The target was a MerR family transcriptional regulator from Spirochaetales, possibly a single domain of it: MTYSIGEVEELTGIKAHVLRYWEEVVPGFSPQKDLGGRRTYTQREVEIIFRLKYLINEKKFTAEGAGQQILEESQALEENADLIRQIHEARSELADTYLKLKRLSQACGQSAHTDSSEPQQHSSDA

The starting binder was a 126-residue nanobody: QVQLVESGGGLVQAGGSLRLSCAVSGRTSDIYAVGWFRQAPGKEREFVATIQWKRGFTLYADSVKGRFTISRDTAKNMVFLQMNSLKIEDTALYYCAVGLSPEKGGVYGPSDYDYWGQGTQVTVSS

Folding the sequences together gives this model.
């Protein structure tokens, strides 16, 4: 879904000339243009505009500083997502390894079998 | 005058799901956005999510993105927050809030919203 500059004005309350200014001075903020040469904004870009508004108007960042802050936040989020994926993969591998070691331990104990013991435990598991 | 009633809070185990509802009544023709905020003991009220009423554009805090989903039913004047993969850190009093004016412009601060509900408690246990 994409938005026209007029739709973005309605959504955000930011005037079109301010949006064009932010495009010029905010690193990494460059909306594409349609076949008629009109700016189109993605959902991600509208989110960025809301974030810029907050940083500039409420936290008193310059437009360039706000753009740099957003870029740093995006890079950190990408790094965290990759780390989380690696952690989940490592947890899965550890769980698999534990189960294999448990089965090997049970097999070794099984070679000394007699009995009684029931129950449970043991053998099973033993 | 706009009145807000939250419901759906409760006790849930970590990793579980909960769905909050916000019923908006009174003079609803001028709604610009409806948002959810939360406040843990000893902390400031924190932005969670918002939905722009007319076009359905949604924004989320980074801490809940991918886990929470805000939605609306314009025929019933209701807003919902579906909360999945809940964490202990999500424990808080959750408030629904209505904003009437895009001129305030932000959606992240409590001062950007004009009417507030009483809140519904969400408690996540381990």

The site was mostly helical, with a hydrophobic patch around the target's Leu11, Val46 and Phe50 bordered by charged residues. From the binder's CDR2, Phe57 lay against the target's Tyr3, Leu11, Gln43, Val46, Glu47 and Phe50, while Arg55 formed salt bridges with the target's Glu7 and Glu10. CDR3 reached the target's Phe50, Lys53 and Tyr54. Numbering is sequential along each chain, with no antibody scheme applied.

All structures and binding changes were computed, not measured, and reflect how a structure prediction model judged each variant's interface. Each step mutated the current lead, initially the starting nanobody.

The affinity of the Lys54Tyr + Asp112Asn variant was estimated to be lower than that of the current lead. The binder's Lys54 had only grazed the target's Glu10, and its Asp112 had sat near the like-charged Glu58. Removing that repulsion was chemically reasonable, but the variant had no reliable pose, so contacts could not explain the loss. Neither mutation was kept.

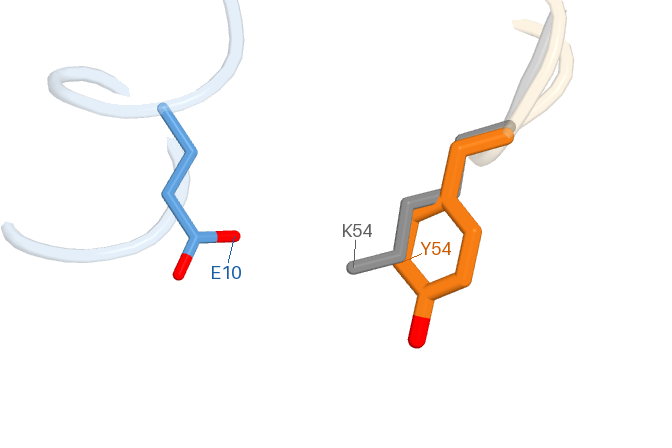
Lys54Tyr beside the target's Glu10, with the old side chain gray, the new one orange and target residues blue. Dashes in these pictures mark polar contacts in a single prediction; only those that persist from model to model count as bonds in the text.

For Leu59Trp + Gly106Pro, predicted affinity fell steeply, and the model could not place the binder with confidence. The binder's Leu59 had rested on the target's Glu47 and Phe50, with Gly106 lightly touching Lys53 and Glu58. Tryptophan may have been too bulky, or proline too restrictive for CDR3. The lead stayed as it was.

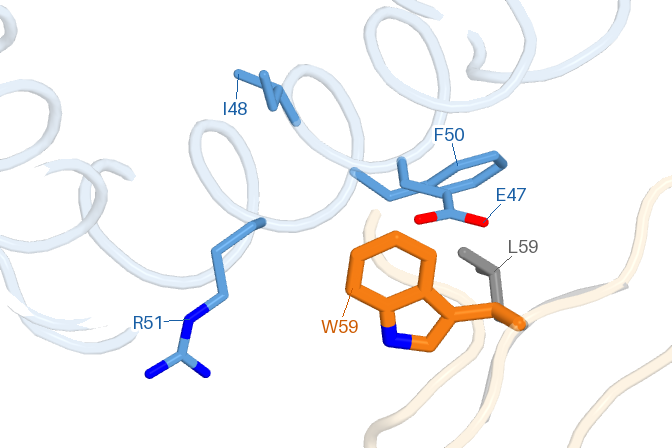
Leu59Trp, laid onto the earlier pose, with the target's Glu47, Ile48, Phe50 and Arg51.

The model suggested that Tyr32Glu + Pro102Asp left affinity lower than before. Tyr32, in the binder's CDR1, had hydrogen-bonded to the backbone of the target's Leu11, while Pro102 had brushed Thr12, Gly13 and Lys53. No dependable pose emerged, though adding acids near the target's Glu7 and Glu10 was plausibly unfavorable. Both were dropped.

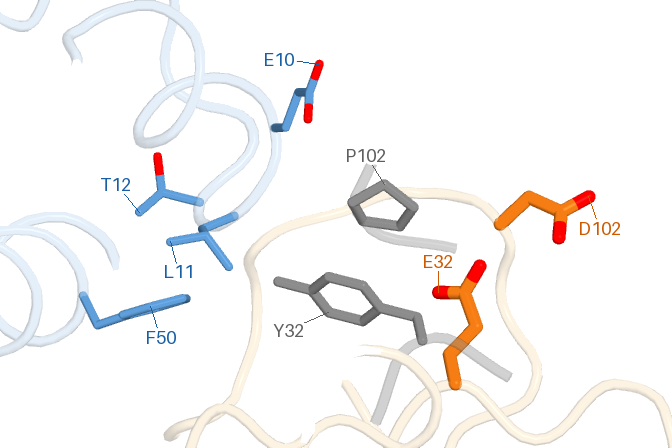
Tyr32Glu + Pro102Asp with the target's Glu10, Leu11, Thr12 and Phe50.

Lys104Tyr was predicted to bind the target less well. The lysine, in CDR3, had made no stable contact, whereas the tyrosine's backbone hydrogen-bonded to the target's Lys53. The binder's Asp62 and Tyr108 also gained packing on the target's Leu77 and Arg51, respectively. These additions did not explain the decline, and the lead was unchanged.

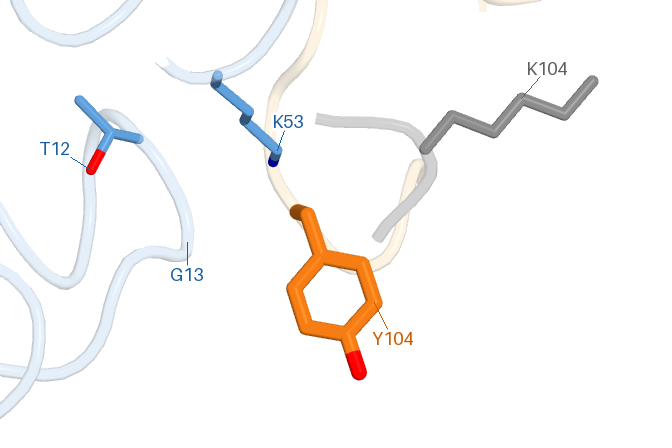
Lys104Tyr, with the old binder laid onto the new pose, near the target's Thr12, Gly13 and Lys53.

With Thr58Tyr, the binder's modelled hold on the target loosened. This CDR2 position went from a glancing contact with the target's Gln43 to a backbone hydrogen bond with it, and the binder's Tyr108 again picked up Arg51. Here too, new contacts gave no account of the outcome. Threonine was retained.

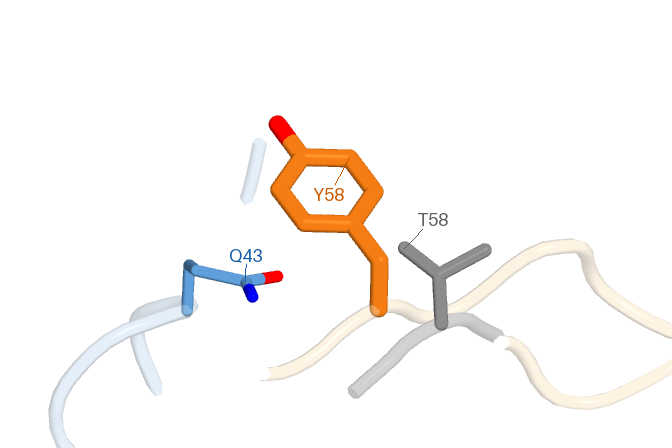
Thr58Tyr next to the target's Gln43.

For Arg55Tyr + Phe57Tyr, the prediction was a large loss of affinity, with no trustworthy pose. The first mutation removed the charge that paired with the target's Glu7 and Glu10. The second added a hydroxyl to the ring lying on the hydrophobic patch, where a polar group could be costly to bury. Either might have been responsible, and neither was adopted.

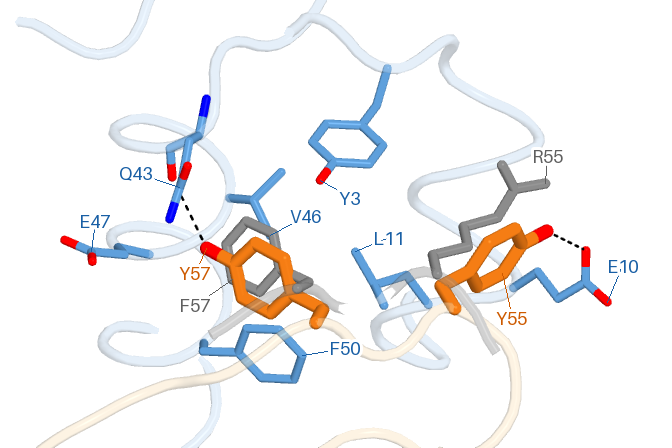
Arg55Tyr + Phe57Tyr with the target's Tyr3, Glu10, Leu11, Val46 and Phe50.

The Gly105Ser variant's affinity was estimated to be below the current lead's. The binder's Gly105 had made a backbone hydrogen bond to the target's Lys53, which serine only grazed. Glycine permits backbone angles that other residues resist, so this part of CDR3 may have needed that freedom to make the bond. The glycine stayed.

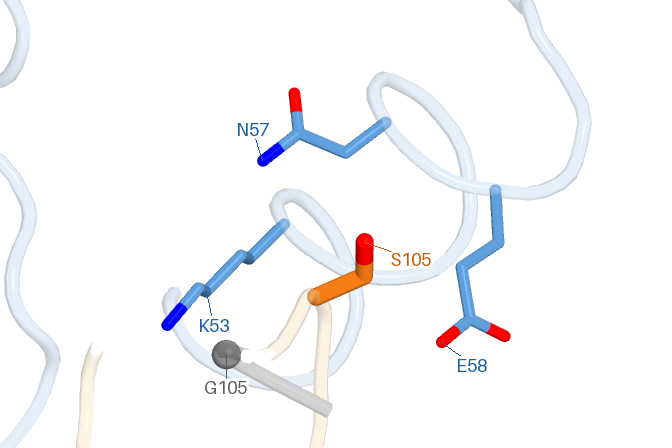
Gly105Ser, with the old binder laid onto the new pose, near the target's Lys53, Asn57 and Glu58.

For Phe57Trp + Leu59Tyr, computed affinity dropped sharply. The binder's Phe57 and Leu59 had both lain against the target's Glu47 and Phe50, and enlarging them together may have overfilled that space. There was no credible pose to confirm this, and the pair was discarded.

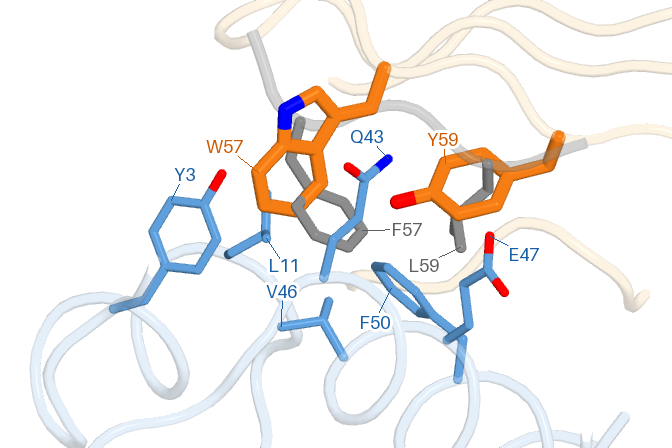
Phe57Trp + Leu59Tyr with the target's Tyr3, Leu11, Val46, Glu47 and Phe50.

The model suggested that Gln52Ile + Lys104Tyr left affinity higher than before. Gln52, in CDR2, had packed on the target's Leu11, and isoleucine reached Phe50 as well, putting a nonpolar side chain against a nonpolar surface. The binder's Tyr104 made no lasting contact, while its Gly106 gained a backbone hydrogen bond to the target's Glu58. Since Lys104Tyr alone had fared worse, Ile52 was the likelier source of the gain. Both mutations entered the lead.

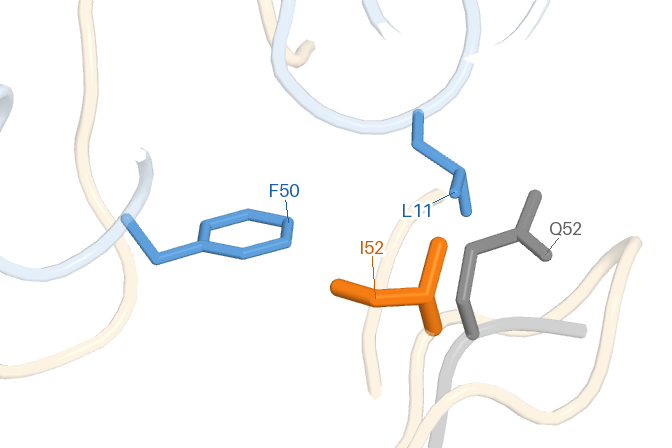
Gln52Ile with the target's Leu11 and Phe50.

Gly106Asn + Tyr108Ala was expected to bind far more weakly, and its pose was uncertain. In the current lead, Gly106 hydrogen-bonded to the target's Glu58, and Tyr108 lay against the target's Phe50, Arg51 and Tyr54. Alanine could not cover that surface, and asparagine may have altered the loop, but their effects could not be separated. Both were set aside.

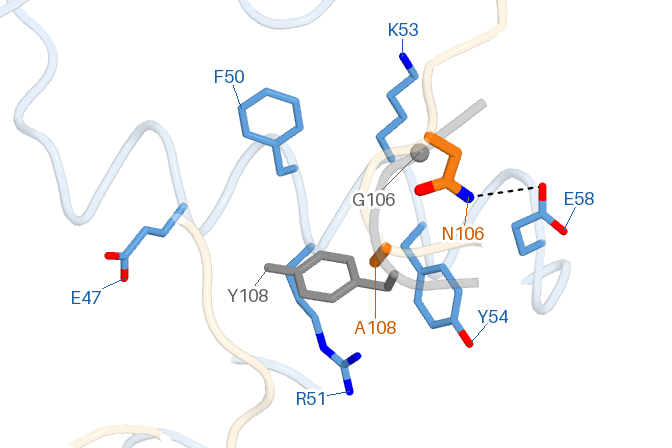
Gly106Asn + Tyr108Ala with the target's Phe50, Arg51, Lys53, Tyr54 and Glu58.

With Tyr32Arg + Arg55Asn, the predicted grip on the target slackened. The binder's Arg32 found no stable replacement for the hydrogen bond to the target's Leu11, and Asn55 lost the salt bridges to Glu7 and Glu10, merely brushing Leu11. The binder's Gly106 also lost its bond to Glu58, and its Asp62 approached the target's like-charged Glu73. New packing of the binder's Tyr104 on Glu10 and Thr12 apparently did not compensate, and the lead stood.

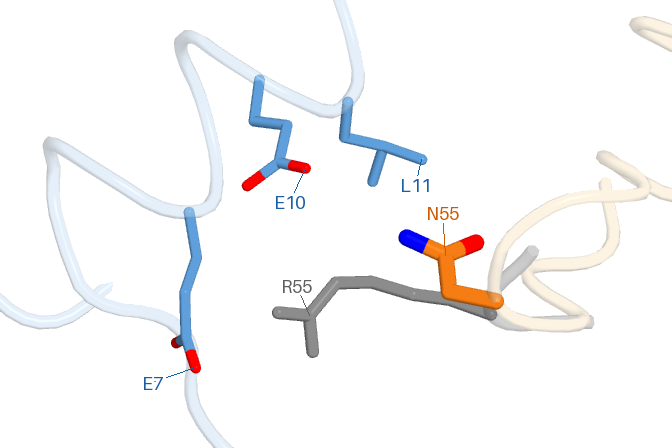
Arg55Asn with the target's Glu7, Glu10 and Leu11.

The forecast for Phe57Met + Leu59Tyr was a large loss of affinity. Methionine preserved hydrophobicity but gave up the flat ring spanning the target's Leu11, Val46 and Phe50, while tyrosine again added bulk beside Glu47. Without a reliable pose, neither could be singled out, and neither was kept.

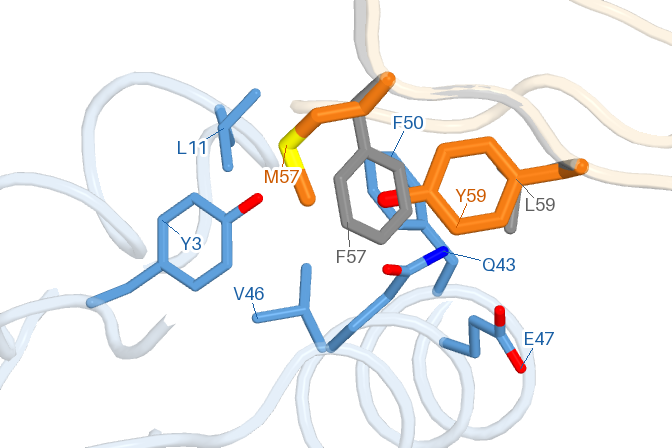
Phe57Met + Leu59Tyr, laid onto the earlier pose, with the target's Leu11, Val46, Glu47 and Phe50.

The Lys54Tyr variant's affinity was estimated to be higher than the current lead's. Where lysine had scarcely reached the target's Glu10, the binder's new tyrosine packed on Glu7, Glu10 and Leu11. Its neighbor Arg55 gave up the Glu10 salt bridge and the Leu11 contact, so the ring's broader coverage seemed to be worth more. The mutation was carried forward. Its poorer showing in the first step might have reflected either the accompanying Asp112Asn or the earlier background.

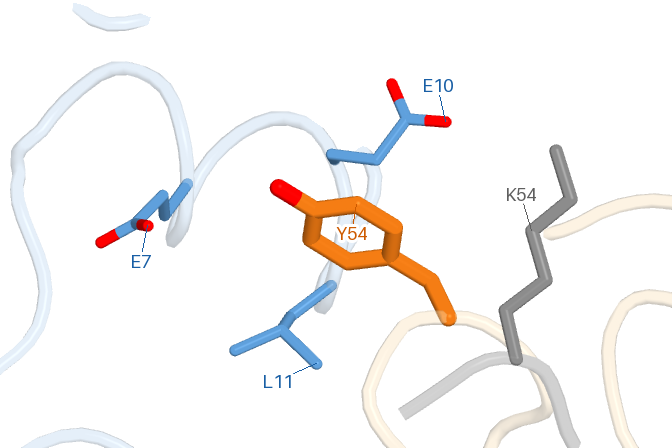
Lys54Tyr with the target's Glu7, Glu10 and Leu11.

For Phe57Gly, predicted affinity plunged, and no convincing pose remained. This mutation alone removed the binder side chain that stretched from the target's Tyr3 and Leu11 across to Glu47 and Phe50, and it also made the backbone more flexible. It was the most direct evidence that Phe57 anchored the modelled interface, and phenylalanine was retained.

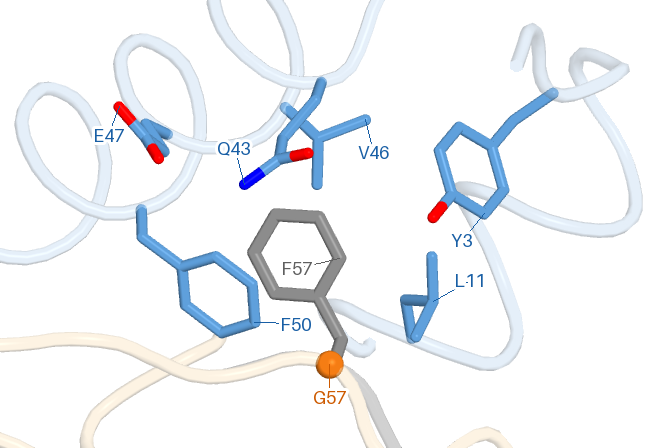
Phe57Gly, laid onto the earlier pose, with the target's Tyr3, Leu11, Val46, Glu47 and Phe50.

The model suggested that Tyr32Asn + Tyr54Asn left affinity far lower than before. Both binder tyrosines had packed on the target's Leu11, but Asn32 made no consistent contact and Asn54 only skimmed Glu10. The pose shifted, and the binder's Pro102 left the target's Gly13, although Arg55 recovered its Glu10 salt bridge and Leu11 contact. Small polar side chains seemed poor substitutes for these rings, which both stayed in the lead.

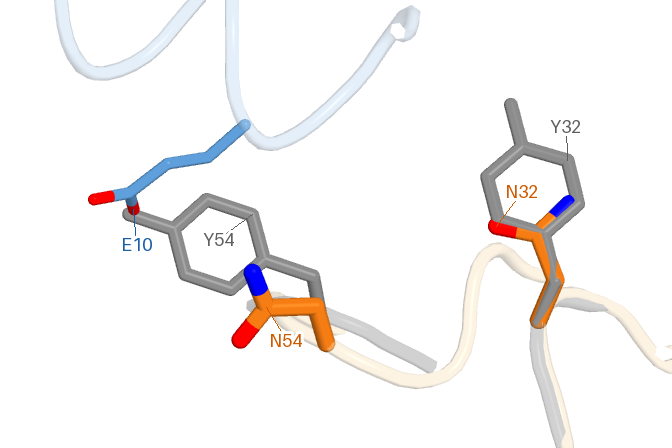
Tyr32Asn + Tyr54Asn, with the old binder laid onto the new pose, near the target's Glu10.

Tyr32Phe + Phe57Ile was predicted to bind much less well, with no well-defined pose. Phenylalanine lacked the hydroxyl with which the binder's Tyr32 had presumably bonded to the target's Leu11 backbone, and branched isoleucine could hardly reproduce a ring's reach over the hydrophobic patch. The blame could not be divided, and both were rejected.

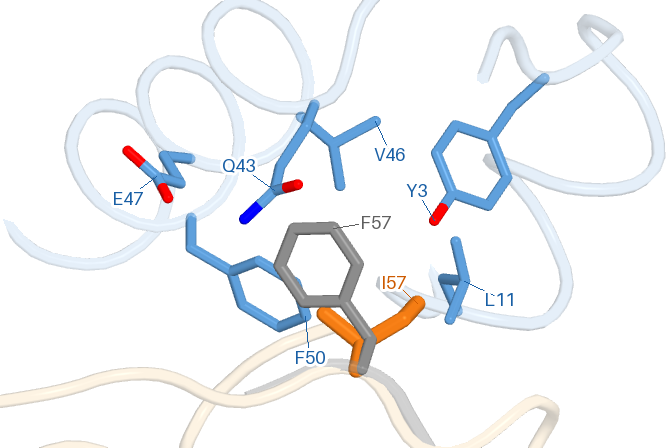
Phe57Ile, laid onto the earlier pose, with the target's Tyr3, Leu11, Val46, Glu47 and Phe50.

With Arg55Lys + Asp112Asn, the binder's modelled hold tightened. Lys55 preserved the packing and salt bridge with the target's Glu7 and added contact with Tyr3. Asn112 replaced the repulsion from the target's Glu58 with a hydrogen bond. Elsewhere, the binder's Tyr104 gained a backbone hydrogen bond to the target's Asn57, its Pro102 lost one to Lys53, and its framework Lys65 came near the like-charged Arg44. Both mutations made chemical sense, though neither was tested alone, and both were kept.

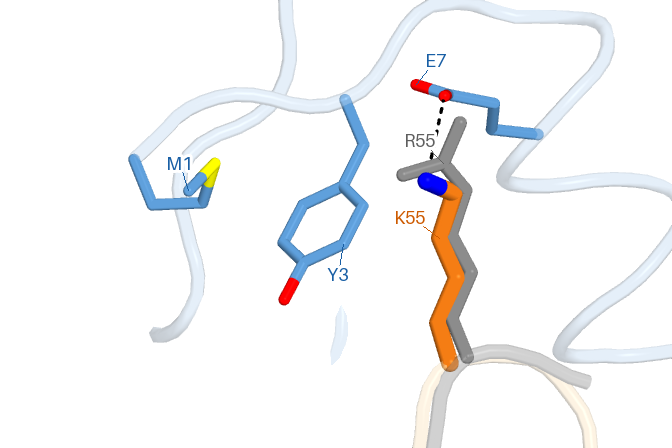
Arg55Lys with the target's Met1, Tyr3 and Glu7.

That variant was the best overall. It carried Gln52Ile + Lys54Tyr + Arg55Lys + Lys104Tyr + Asp112Asn, had a confidently modelled interface, and was predicted to bind far better than the start: QVQLVESGGGLVQAGGSLRLSCAVSGRTSDIYAVGWFRQAPGKEREFVATIIWYKGFTLYADSVKGRFTISRDTAKNMVFLQMNSLKIEDTALYYCAVGLSPEYGGVYGPSNYDYWGQGTQVTVSS

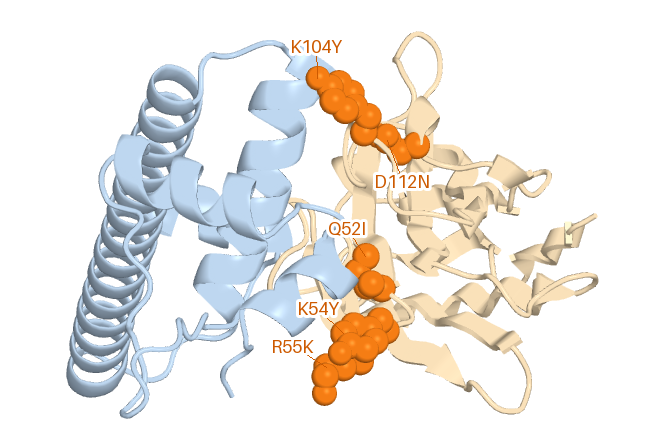
The whole final complex, with the target pale blue, the binder pale orange and side chains that differ from the start as orange spheres.

The predictions favored broad nonpolar coverage of the target's Leu11 and Phe50. At the center was the binder's Phe57, and every variant replacing it fared far worse, although only glycine was tried alone. Around it, the favored arrangement had an aliphatic Ile52 touching both target residues, with the binder's Leu59, Val107 and Tyr108 against Phe50. Near Leu11, it had the binder's Tyr32 for packing and a backbone hydrogen bond, and its Tyr54 for covering Glu7 and Glu10 as well.

At the edges, the predictions favored a positive side chain at binder position 55 facing the target's Glu7, a neutral hydrogen-bonding one at 112 facing Glu58, and glycine at 105. They disfavored tyrosine at 58 and, on evidence from paired mutations only, larger aromatics at 59, replacing Tyr32 or Gly106, and truncating Tyr108. Tyr104 was carried along without a demonstrated benefit of its own, and added contacts alone did not guarantee better predicted binding.